The starting design is an antibody Fv that sits against strands and loops of the bacterial large ribosomal subunit protein uL24.

Target: MAARVKRDDTVEINTGKDRGKRGQVRLVNPKAERVVVTGLNMVKRHRRQRSANEVSAIVEMEAPLHLSNVALVCPSCSKAVRVGFKLLEDGKKVRVCKACGEAIG

Starting design: VH: EVQLVQSGAEVKKPGESLKISCKGSGYIFAYDDIGWVRQMPGKGLEWMGIINPKKSITRYSPSFQGQVTISADKSITTAYLQWSSLKASDTAMYYCARAFGHLERILADLWGQGTLVTVSS VL: DIVMTQTPLSSPVTLGQPASISCRSSQSLVNSDGITILSWLQQRPGQPPRLLIYEADVLDSGVPDRFSGSGAGTDFTLKISRVEAEDVGVYYCMQSLNLKPTFGGGTKVEIK

Backbone model:
């Protein structure tokens, strides 16, 4: 299945405390259907102590979100959109915005 | 487009200083670490160090600690690698890479084109 | 430092045939979240490295599906199901556990 959400995309969150907020995708795990979005879905974790130059600390970090809870923001029209796919002559698939029709990549 | 663009090739003599650059564009520069990688002629890849531009925190690999300075200027989305006194053994290709990290998952998913540094008498 | 050992050093392959590259780490690459922190990079002649696979078996976007990764713990494999001319180059495994990345020594894939 061609990926509808990729690293560096801007997405809008559809549910929860961050609903309506936007951020950039950092990681996509297609098998787990999870995505990590910068600055969103923040949780606190104890970072484990290491023997080197680090100490134990409480850090904030992005927890994974289910892919169904995000929508791609089209870079051309700036709307949260559904994604279509187009097959190029060289056999590569590119994403297209179903709202404005522009290629996303 | 998302890219890293490095400064041009350099020809230097031993003892000279040098500062090469890596400019990021198309993404939020301050959110991702930038790493520098050396490739000596005909050899493999070596991590030199990684900088977090937001916090201005640099981690050096042990072989490069004290040998180079890694820095960043997030206002112009640029990372730097510099030597105070070049040696002939510094002759190599130098790459910058986006060392995107989340929970120790450094991907090195975006690479600059490389800067060839030649140091000879 | 975690030592990454690649074999073979060179892998001449007939066009259209499979290639298999091994990488062994000196310690487990599984982090506290159970994620294997192992990537594969490709460096074509005269080009910068390119990410192929991360988390041992996740194909990066835009990478052809003839590439696959497998393995867990300390032993990892990159496979190319049918080698094409554009696959010539040097392949590196990379680990980044504890934010201290190291590379394997590289494996050269070439057409014989």
């Amino acid at each position: 299945m061609a990926a509808r959400v990729k690293r560096d995309d801007t997405v809008e969150i559809n549910t929860g405390k961050d609903r309506g907020k936007r951020g950039q995708v950092r990681l996509v795990n297609p098998k787990a259907e999870r995505v990590v979005v910068t600055g969103l879905n923040m949780v606190k974790r104890h970072r484990r102590q290491r023997s080197a130059n680090e100490v134990s600390a409480i850090v904030e970090m992005e927890a994974p979100l289910h892919l169904s809870n995000v929508a791609l923001v089209c870079p051309s029209c700036s709307k949260a959109v559904r994604v279509g796919f187009k097959l190029l002559e060289d056999g590569k698939k590119v994403r297209v915005c179903k709202a404005c029709g522009e290629a996303i990549g | 487009e998302v890219q890293l663009v490095q400064s041009g090739a350099e020809v230097k003599k031993p003892g000279e200083s040098l500062k090469i650059s890596c400019k990021g564009s198309g993404y939020i520069f301050a959110y991702d670490d930038i790493g520098w990688v050396r490739q000596m002629p005909g050899k493999g890849l070596e991590w030199m160090g990684i900088i977090n531009p937001k916090k201005s925190i640099t981690r050096y690999s042990p072989s490069f600690q004290g040998q180079v300075t890694i820095s960043a200027d997030k206002s112009i989305t640029t990372a730097y690698l510099q030597w105070s006194s070049l040696k002939a053994s510094d002759t190599a290709m130098y790459y910058c890479a986006r060392a995107f990290g989340h929970l120790e998952r450094i991907l090195a998913d975006l690479w600059g084109q490389g800067t060839l540094v030649t140091v000879s008498s | 430092d975690i030592v990454m050992t690649q074999t073979p050093l060179s892998s001449p392959v007939t066009l259209g045939q499979p290639a298999s590259i091994s990488c062994r780490s000196s310690q487990s690459l599984v982090n506290s979240d159970g994620i294997t922190i192992l990537s594969w990079l490709q460096q074509r002649p005269g080009q910068p490295p390119r990410l192929l696979i991360y988390e041992a078996d996740v194909l990066d976007s835009g990478v052809p599906d003839r590439f696959s990764g497998s393995g867990a713990g300390t032993d990892f494999t990159l496979k190319i199901s049918r080698v094409e001319a554009e696959d010539v180059g040097v392949y590196y495994c990379m680990q980044s556990l504890n934010l201290k990345p190291t590379f394997g020594g590289g494996t050269k894939v070439e057409i014989k």

With each chain numbered sequentially, the heavy-chain CDR3 loop covers target Leu27, Val36 and Met61, while salt bridges reach target Arg7, Asp8, Arg26 and Arg45, among others. All structures and binding outcomes here come from computation, not measurement.

## Design 1

Problem: Heavy-chain Tyr27 grazes target Asp8 and Gln24; light-chain Tyr54 hydrogen-bonds to the target's Val28 backbone. What happens with phenylalanine in place of Tyr27 and lysine in place of Tyr54?

Solution: The design ranks worse than the start. No reliable pose emerges, so contacts cannot say why.

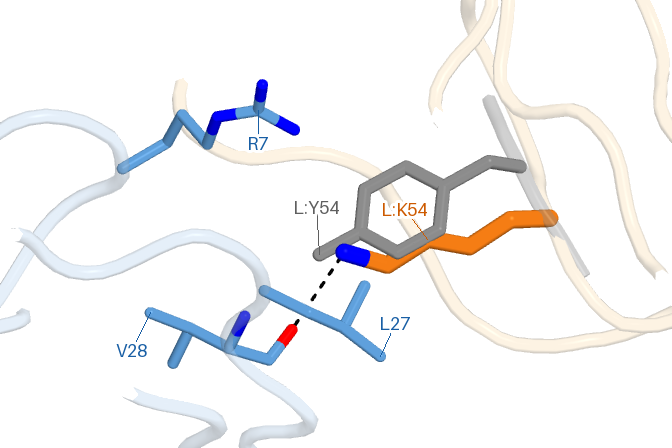
Lysine in place of light-chain Tyr54 near target Leu27 and Val28, with the old side chain gray, the new orange and the target blue. In every panel, a dashed line is a polar contact in that particular model; the description keeps to bonds found in a majority of the models.

## Design 2

Problem: Heavy-chain Arg59 brushes target Glu54, and light-chain Ser32 brushes target Arg45 and Arg48. What about glutamate in place of Arg59 and threonine in place of Ser32?

Solution: Predicted affinity hardly moves. Glu59 forms a salt bridge with target Arg50, perhaps offset by repulsion from Glu54.

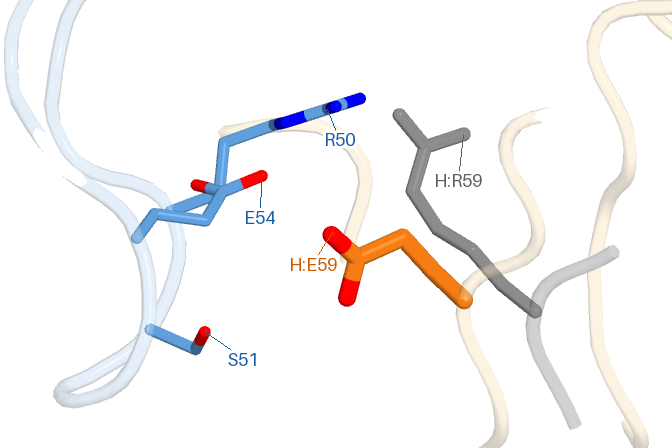
Glutamate in place of heavy-chain Arg59, near target Arg50 and Glu54.

## Design 3

Problem: Heavy-chain Leu103 rests on target Met61; heavy-chain Asp109 pairs with target Arg7, near target Asp8. How do tyrosine in place of Leu103 and threonine in place of Asp109 fare?

Solution: A predicted gain makes this the working design. Tyr103 spans target Arg45 and Met61, while Thr109 touches Arg7 without putting negative charge beside Asp8. Either could help.

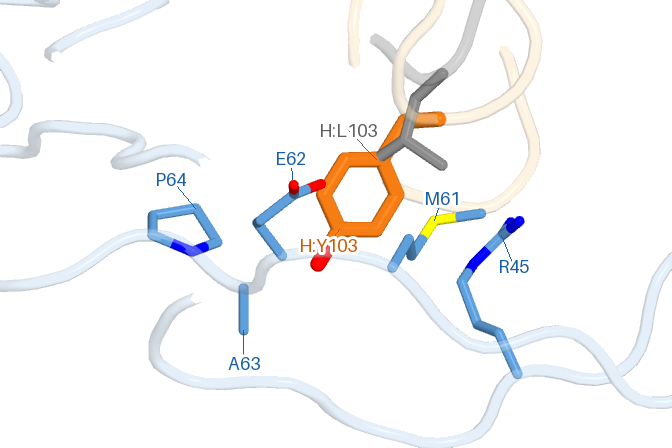
Tyrosine in place of heavy-chain Leu103, near target Arg45 and Met61.

## Design 4

Problem: Heavy-chain Tyr103 covers target Arg45 and Met61; heavy-chain Arg105 grazes target Leu27. What follows from leucine in place of Tyr103 and glutamine in place of Arg105?

Solution: The ranking holds, and neither is kept. Both positions lose contact, but heavy-chain His102 reaches Leu27, possibly compensating.

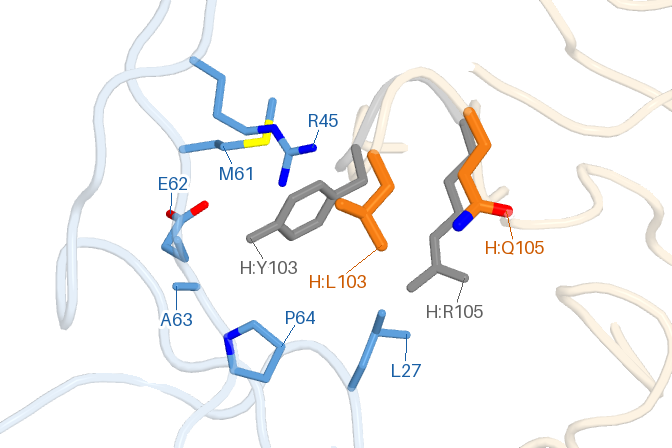
Leucine and glutamine in place of heavy-chain Tyr103 and Arg105, near target Leu27, Arg45 and Met61.

## Design 5

Problem: Light-chain Asp57 now lacks a lasting contact; light-chain Asp60 pairs with target Arg7. What about tryptophan in place of Asp57 and serine in place of Asp60?

Solution: Predicted affinity is lower. Trp57 only skims target Asn29, and Ser60's hydrogen bond to Arg7 may poorly replace the salt bridge.

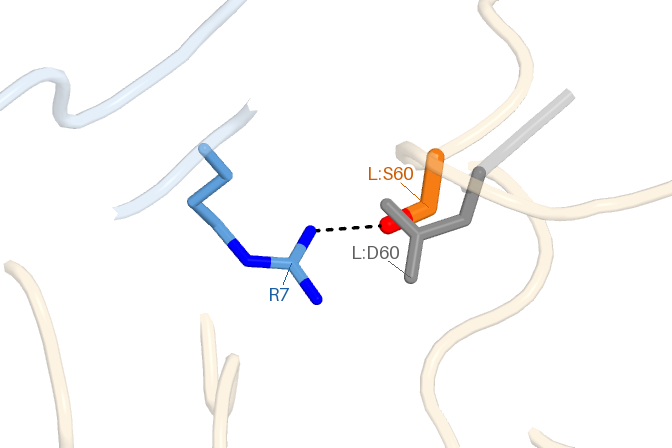
Serine in place of light-chain Asp60, near target Arg7.

## Design 6

Problem: Heavy-chain Thr109 lies against target Arg7; light-chain Asn98 brushes target Arg50. How do aspartate in place of Thr109 and glutamate in place of Asn98 compare?

Solution: They bring a predicted loss. Asp109 regains its salt bridge and Glu98 still brushes Arg50, so the contacts leave this unexplained.

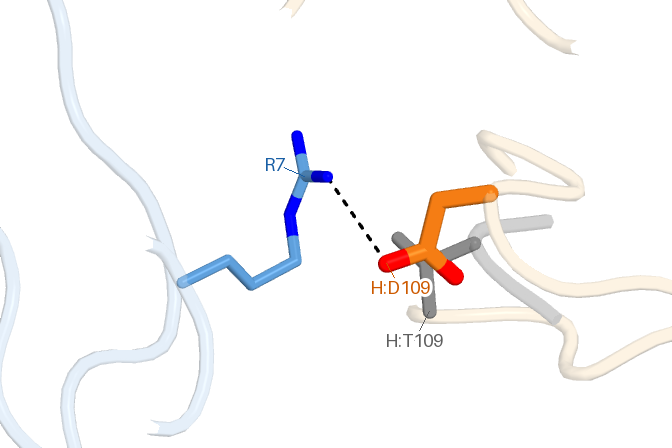
Aspartate in place of heavy-chain Thr109, near target Arg7.

## Design 7

Problem: Heavy-chain Ile28 grazes target Gln24; heavy-chain Tyr103 covers target Arg45 and Met61. What comes of lysine in place of Ile28 and asparagine in place of Tyr103?

Solution: The design ranks about the same. Asn103 retains only Met61, but new contacts, including Lys28's backbone hydrogen bond to Gln24, may compensate.

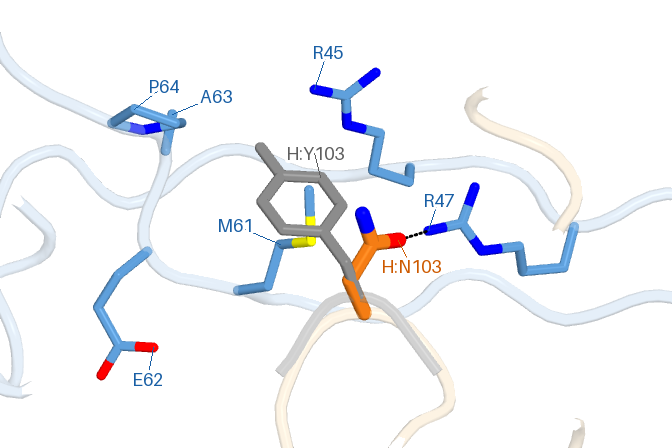
Asparagine in place of heavy-chain Tyr103, near target Arg45 and Met61.

## Design 8

Problem: Heavy-chain Arg98 pairs with target Asp8, close to target Arg7 and Arg26; light-chain Asp33 pairs with target Arg45. What about tyrosine in place of Arg98 and glycine in place of Asp33?

Solution: The predicted loss is large, and the pose is uncertain. Removing two salt bridges together plausibly unseats the antibody.

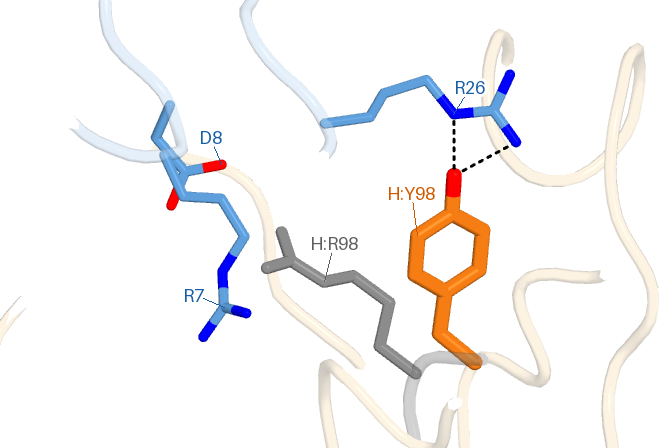
Tyrosine in place of heavy-chain Arg98, near target Arg7, Asp8 and Arg26.

## Design 9

Problem: Heavy-chain Arg105 skims target Leu27; light-chain Asp33 pairs with target Arg45. How do leucine in place of Arg105 and tryptophan in place of Asp33 fare?

Solution: Predicted affinity stays level. Leu105 still skims Leu27, while Trp33 spreads over target Arg45, Met61, Ala63 and Pro64, apparently trading charge pairing for packing.

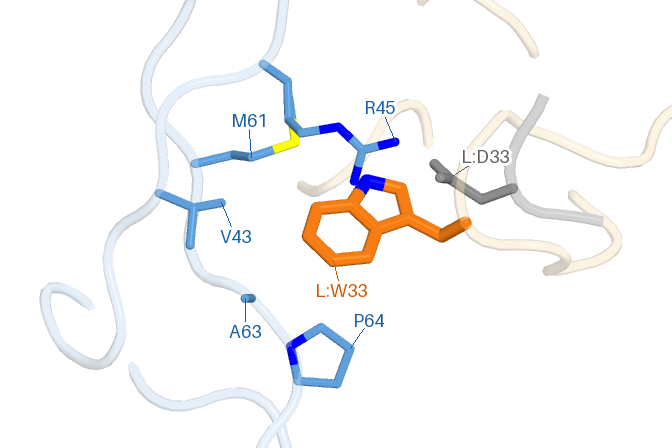
Tryptophan in place of light-chain Asp33, near target Arg45, Met61 and Pro64.

## Design 10

Problem: Heavy-chain Phe100 presses against target Arg26, Leu27 and Val36; light-chain Glu55 has no regular partner. What happens with glutamine in place of Phe100 and lysine in place of Glu55?

Solution: This ranks worse. Lys55 finds no partner, and Gln100's hydrogen bond to the Arg26 backbone probably cannot replace the ring's hydrophobic packing.

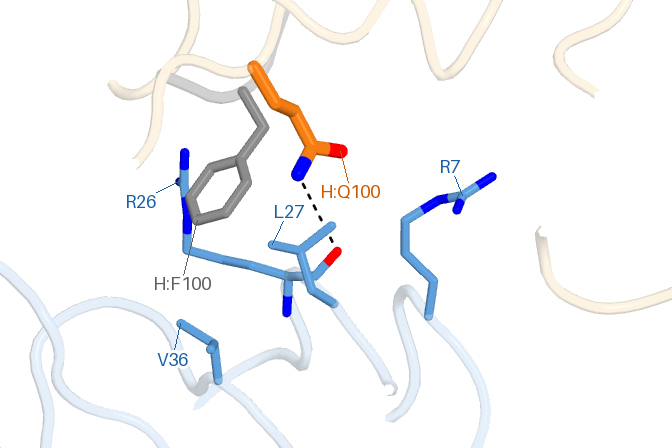
Glutamine in place of heavy-chain Phe100, near target Arg26, Leu27 and Val36.

## Design 11

Problem: Heavy-chain Asp32 pairs with target Arg26; light-chain Glu55 remains unengaged. What about phenylalanine in place of Asp32 and isoleucine in place of Glu55?

Solution: Predicted affinity is far lower. Without a trustworthy pose or separate tests, neither mutation can be singled out.

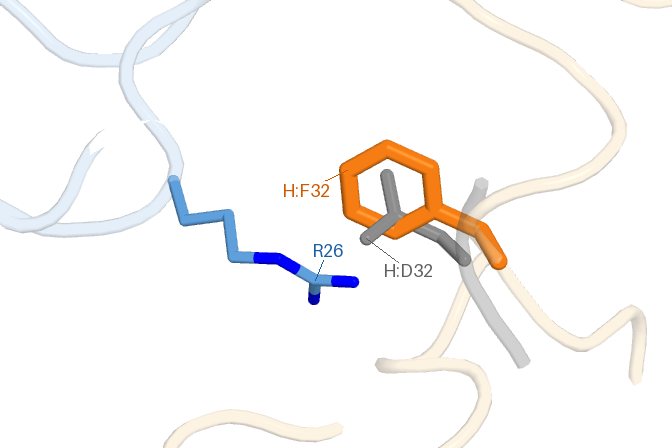
Phenylalanine in place of heavy-chain Asp32, near target Arg26.

## Design 12

Problem: Heavy-chain Asp32 holds target Arg26; light-chain Asp57 has no stable contact. What follows from threonine in place of each?

Solution: A predicted loss follows. Thr57 stays unengaged and Thr32 merely grazes Arg26, perhaps offering too little for the lost salt bridge.

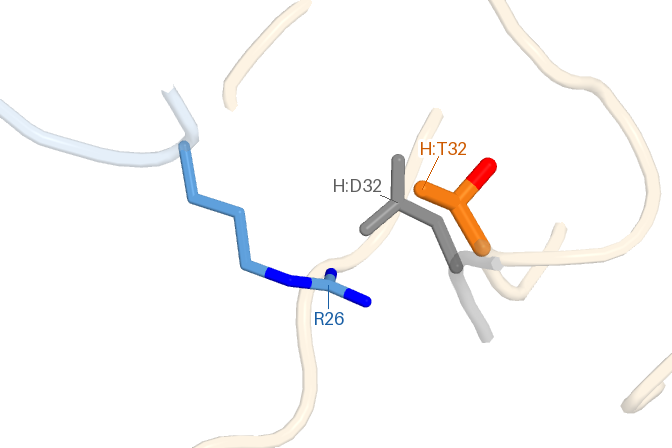
Threonine in place of heavy-chain Asp32, near target Arg26.

## Design 13

Problem: Heavy-chain Asp32 pairs with target Arg26; heavy-chain Arg105 skims target Leu27. What about tyrosine in place of Asp32 and glutamine in place of Arg105?

Solution: This ranks better and becomes the working design. Tyr32 lightly touches target Asp8, Val25, Arg26 and Thr38, while Gln105 makes no lasting contact. Heavy-chain Tyr31 gains a backbone hydrogen bond to Arg26, but does so with Thr32 too. Tyrosine's reach and polar tip may matter, though the accompanying mutations cloud comparison with phenylalanine and threonine.

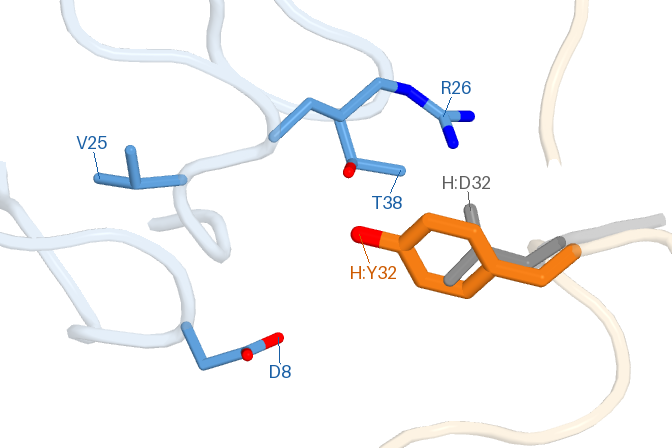
Tyrosine in place of heavy-chain Asp32, near target Asp8, Val25, Arg26 and Thr38.

## Design 14

Problem: Heavy-chain Glu104 pairs with target Arg47; light-chain Leu99 lacks a partner. What does aspartate in place of each do?

Solution: Predicted affinity is higher, and both join the working design. Asp104 pairs with target Arg45 while Asp99 takes over Arg47; engaging both arginines likely helps.

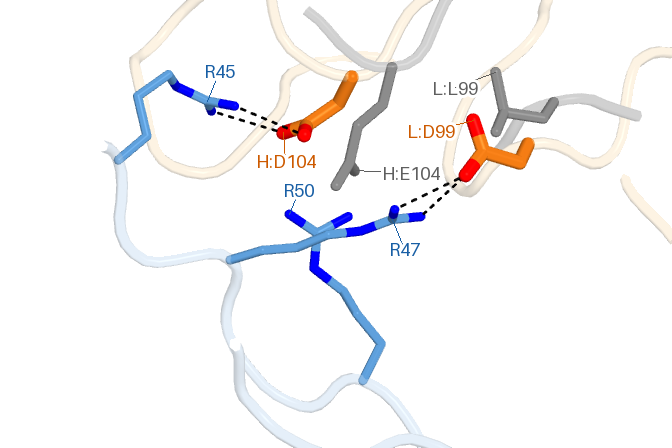
Aspartates in place of heavy-chain Glu104 and light-chain Leu99, near target Arg45, Arg47 and Arg50.

## Design 15

Problem: Light-chain Tyr54 and Ser61 rest on target Leu27 and Val28, respectively. How do glutamine in place of Tyr54 and lysine in place of Ser61 fare?

Solution: The design ranks far worse, with no dependable pose. Lost aromatic packing or added positive charge near a basic target could be responsible.

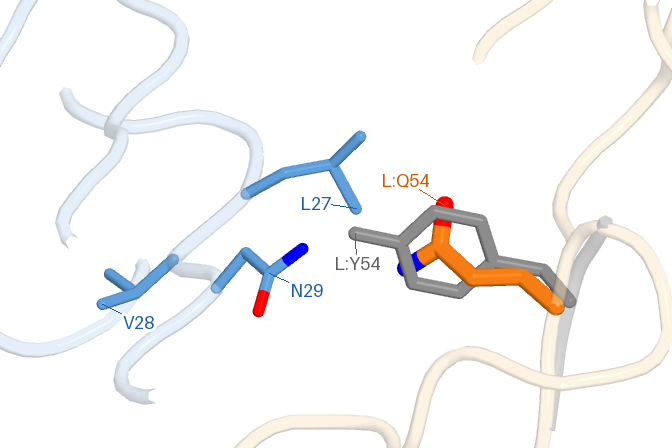
Glutamine in place of light-chain Tyr54, overlaid on the earlier pose near target Leu27, Val28 and Asn29.

## Design 16

Problem: Heavy-chain Phe100 covers target Arg26 and Leu27; light-chain Leu97 brushes target Arg50. What comes of tyrosine in place of Phe100 and phenylalanine in place of Leu97?

Solution: Predicted affinity is lower. Tyr100 adds target Val36 and a hydrogen bond to target Glu62, and Phe97 still brushes Arg50, so contacts offer no explanation.

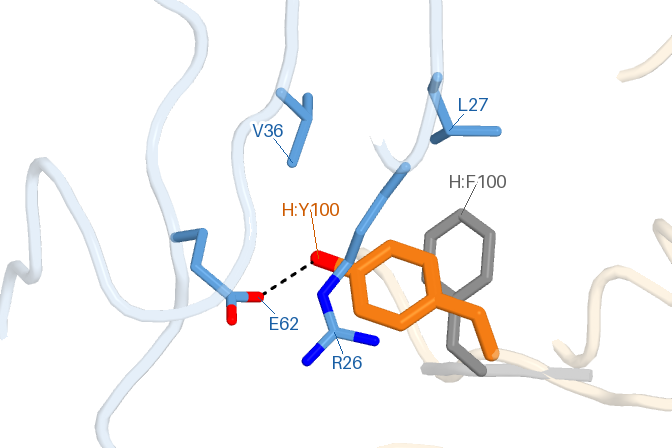
Tyrosine in place of heavy-chain Phe100, near target Leu27, Val36 and Glu62.

## Design 17

Problem: Heavy-chain Tyr31 touches target Thr38 and hydrogen-bonds to target Arg26; heavy-chain Ile57 is unengaged. What about methionine in place of Tyr31 and valine in place of Ile57?

Solution: The ranking barely shifts. Val57 stays unengaged and Met31 preserves both contacts, probably helped by the hydrogen bond coming from its backbone.

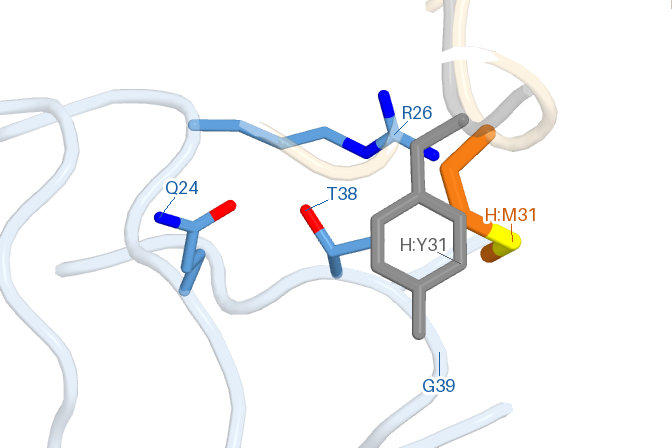
Methionine in place of heavy-chain Tyr31, near target Arg26 and Thr38.

## Design 18

Problem: Heavy-chain Gly101 lacks a partner; heavy-chain His102 covers target Leu27, Val36 and Met61. What happens with glutamate in place of Gly101 and tyrosine in place of His102?

Solution: Predicted affinity is similar, so neither is kept. Tyr102 preserves the packing, and Glu101 pairs with target Arg47 and Arg50, perhaps only repaying the cost of shedding water.

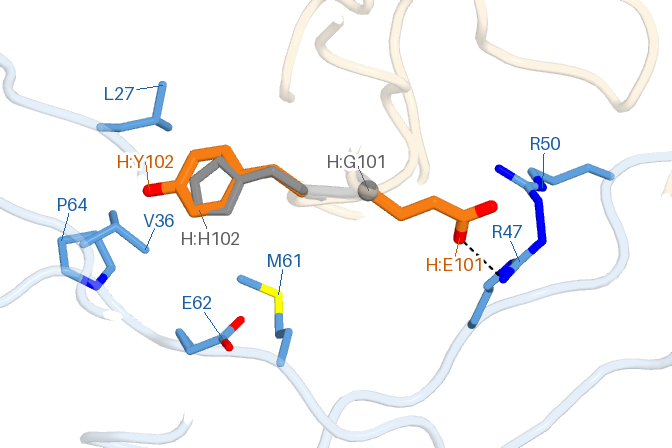
Glutamate and tyrosine in place of heavy-chain Gly101 and His102, near target Val36, Arg47, Arg50 and Met61.

## What the predictions favor

Design 14 is the best overall, ranking far better than the start with a confidently predicted interface. It carries heavy-chain Tyr32, Tyr103, Asp104, Gln105 and Thr109, plus light-chain Asp99.

Final design: VH: EVQLVQSGAEVKKPGESLKISCKGSGYIFAYYDIGWVRQMPGKGLEWMGIINPKKSITRYSPSFQGQVTISADKSITTAYLQWSSLKASDTAMYYCARAFGHYDQILATLWGQGTLVTVSS VL: DIVMTQTPLSSPVTLGQPASISCRSSQSLVNSDGITILSWLQQRPGQPPRLLIYEADVLDSGVPDRFSGSGAGTDFTLKISRVEAEDVGVYYCMQSLNDKPTFGGGTKVEIK

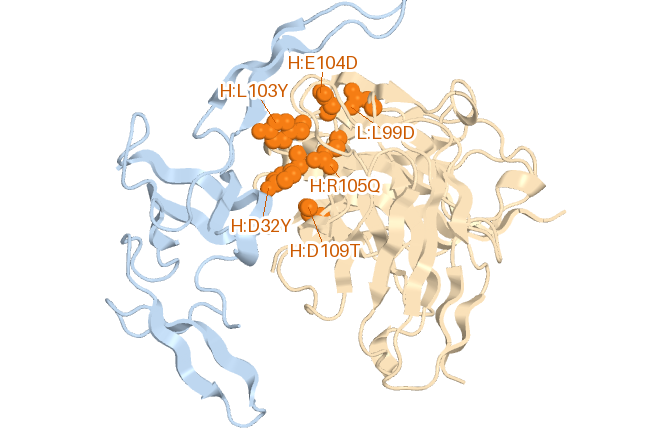
The final complex, with the target pale blue, the binder pale orange and mutated side chains as orange spheres.

The predictions favor rings over the target's hydrophobic Leu27, Val36 and Met61: heavy-chain Phe100, histidine or tyrosine at heavy-chain 102, and light-chain Tyr54. Around these they favor well-placed charges, with heavy-chain Arg98 facing target Asp8, and aspartates at light-chain 60, heavy-chain 104 and light-chain 99 facing target Arg7, Arg45 and Arg47, respectively.

Not every arginine calls for an acid: the best design has neutral heavy-chain Tyr32 and Thr109, and light-chain 33 accepts tryptophan as well as aspartate. Heavy-chain 31, 103 and 105 also tolerate variety.

Because mutations come in pairs, each preference is an inference. With that caution, the predictions argue against polar replacements for heavy-chain Phe100 or light-chain Tyr54, against removing heavy-chain Arg98 and light-chain Asp33 together, and against assuming that every added salt bridge helps.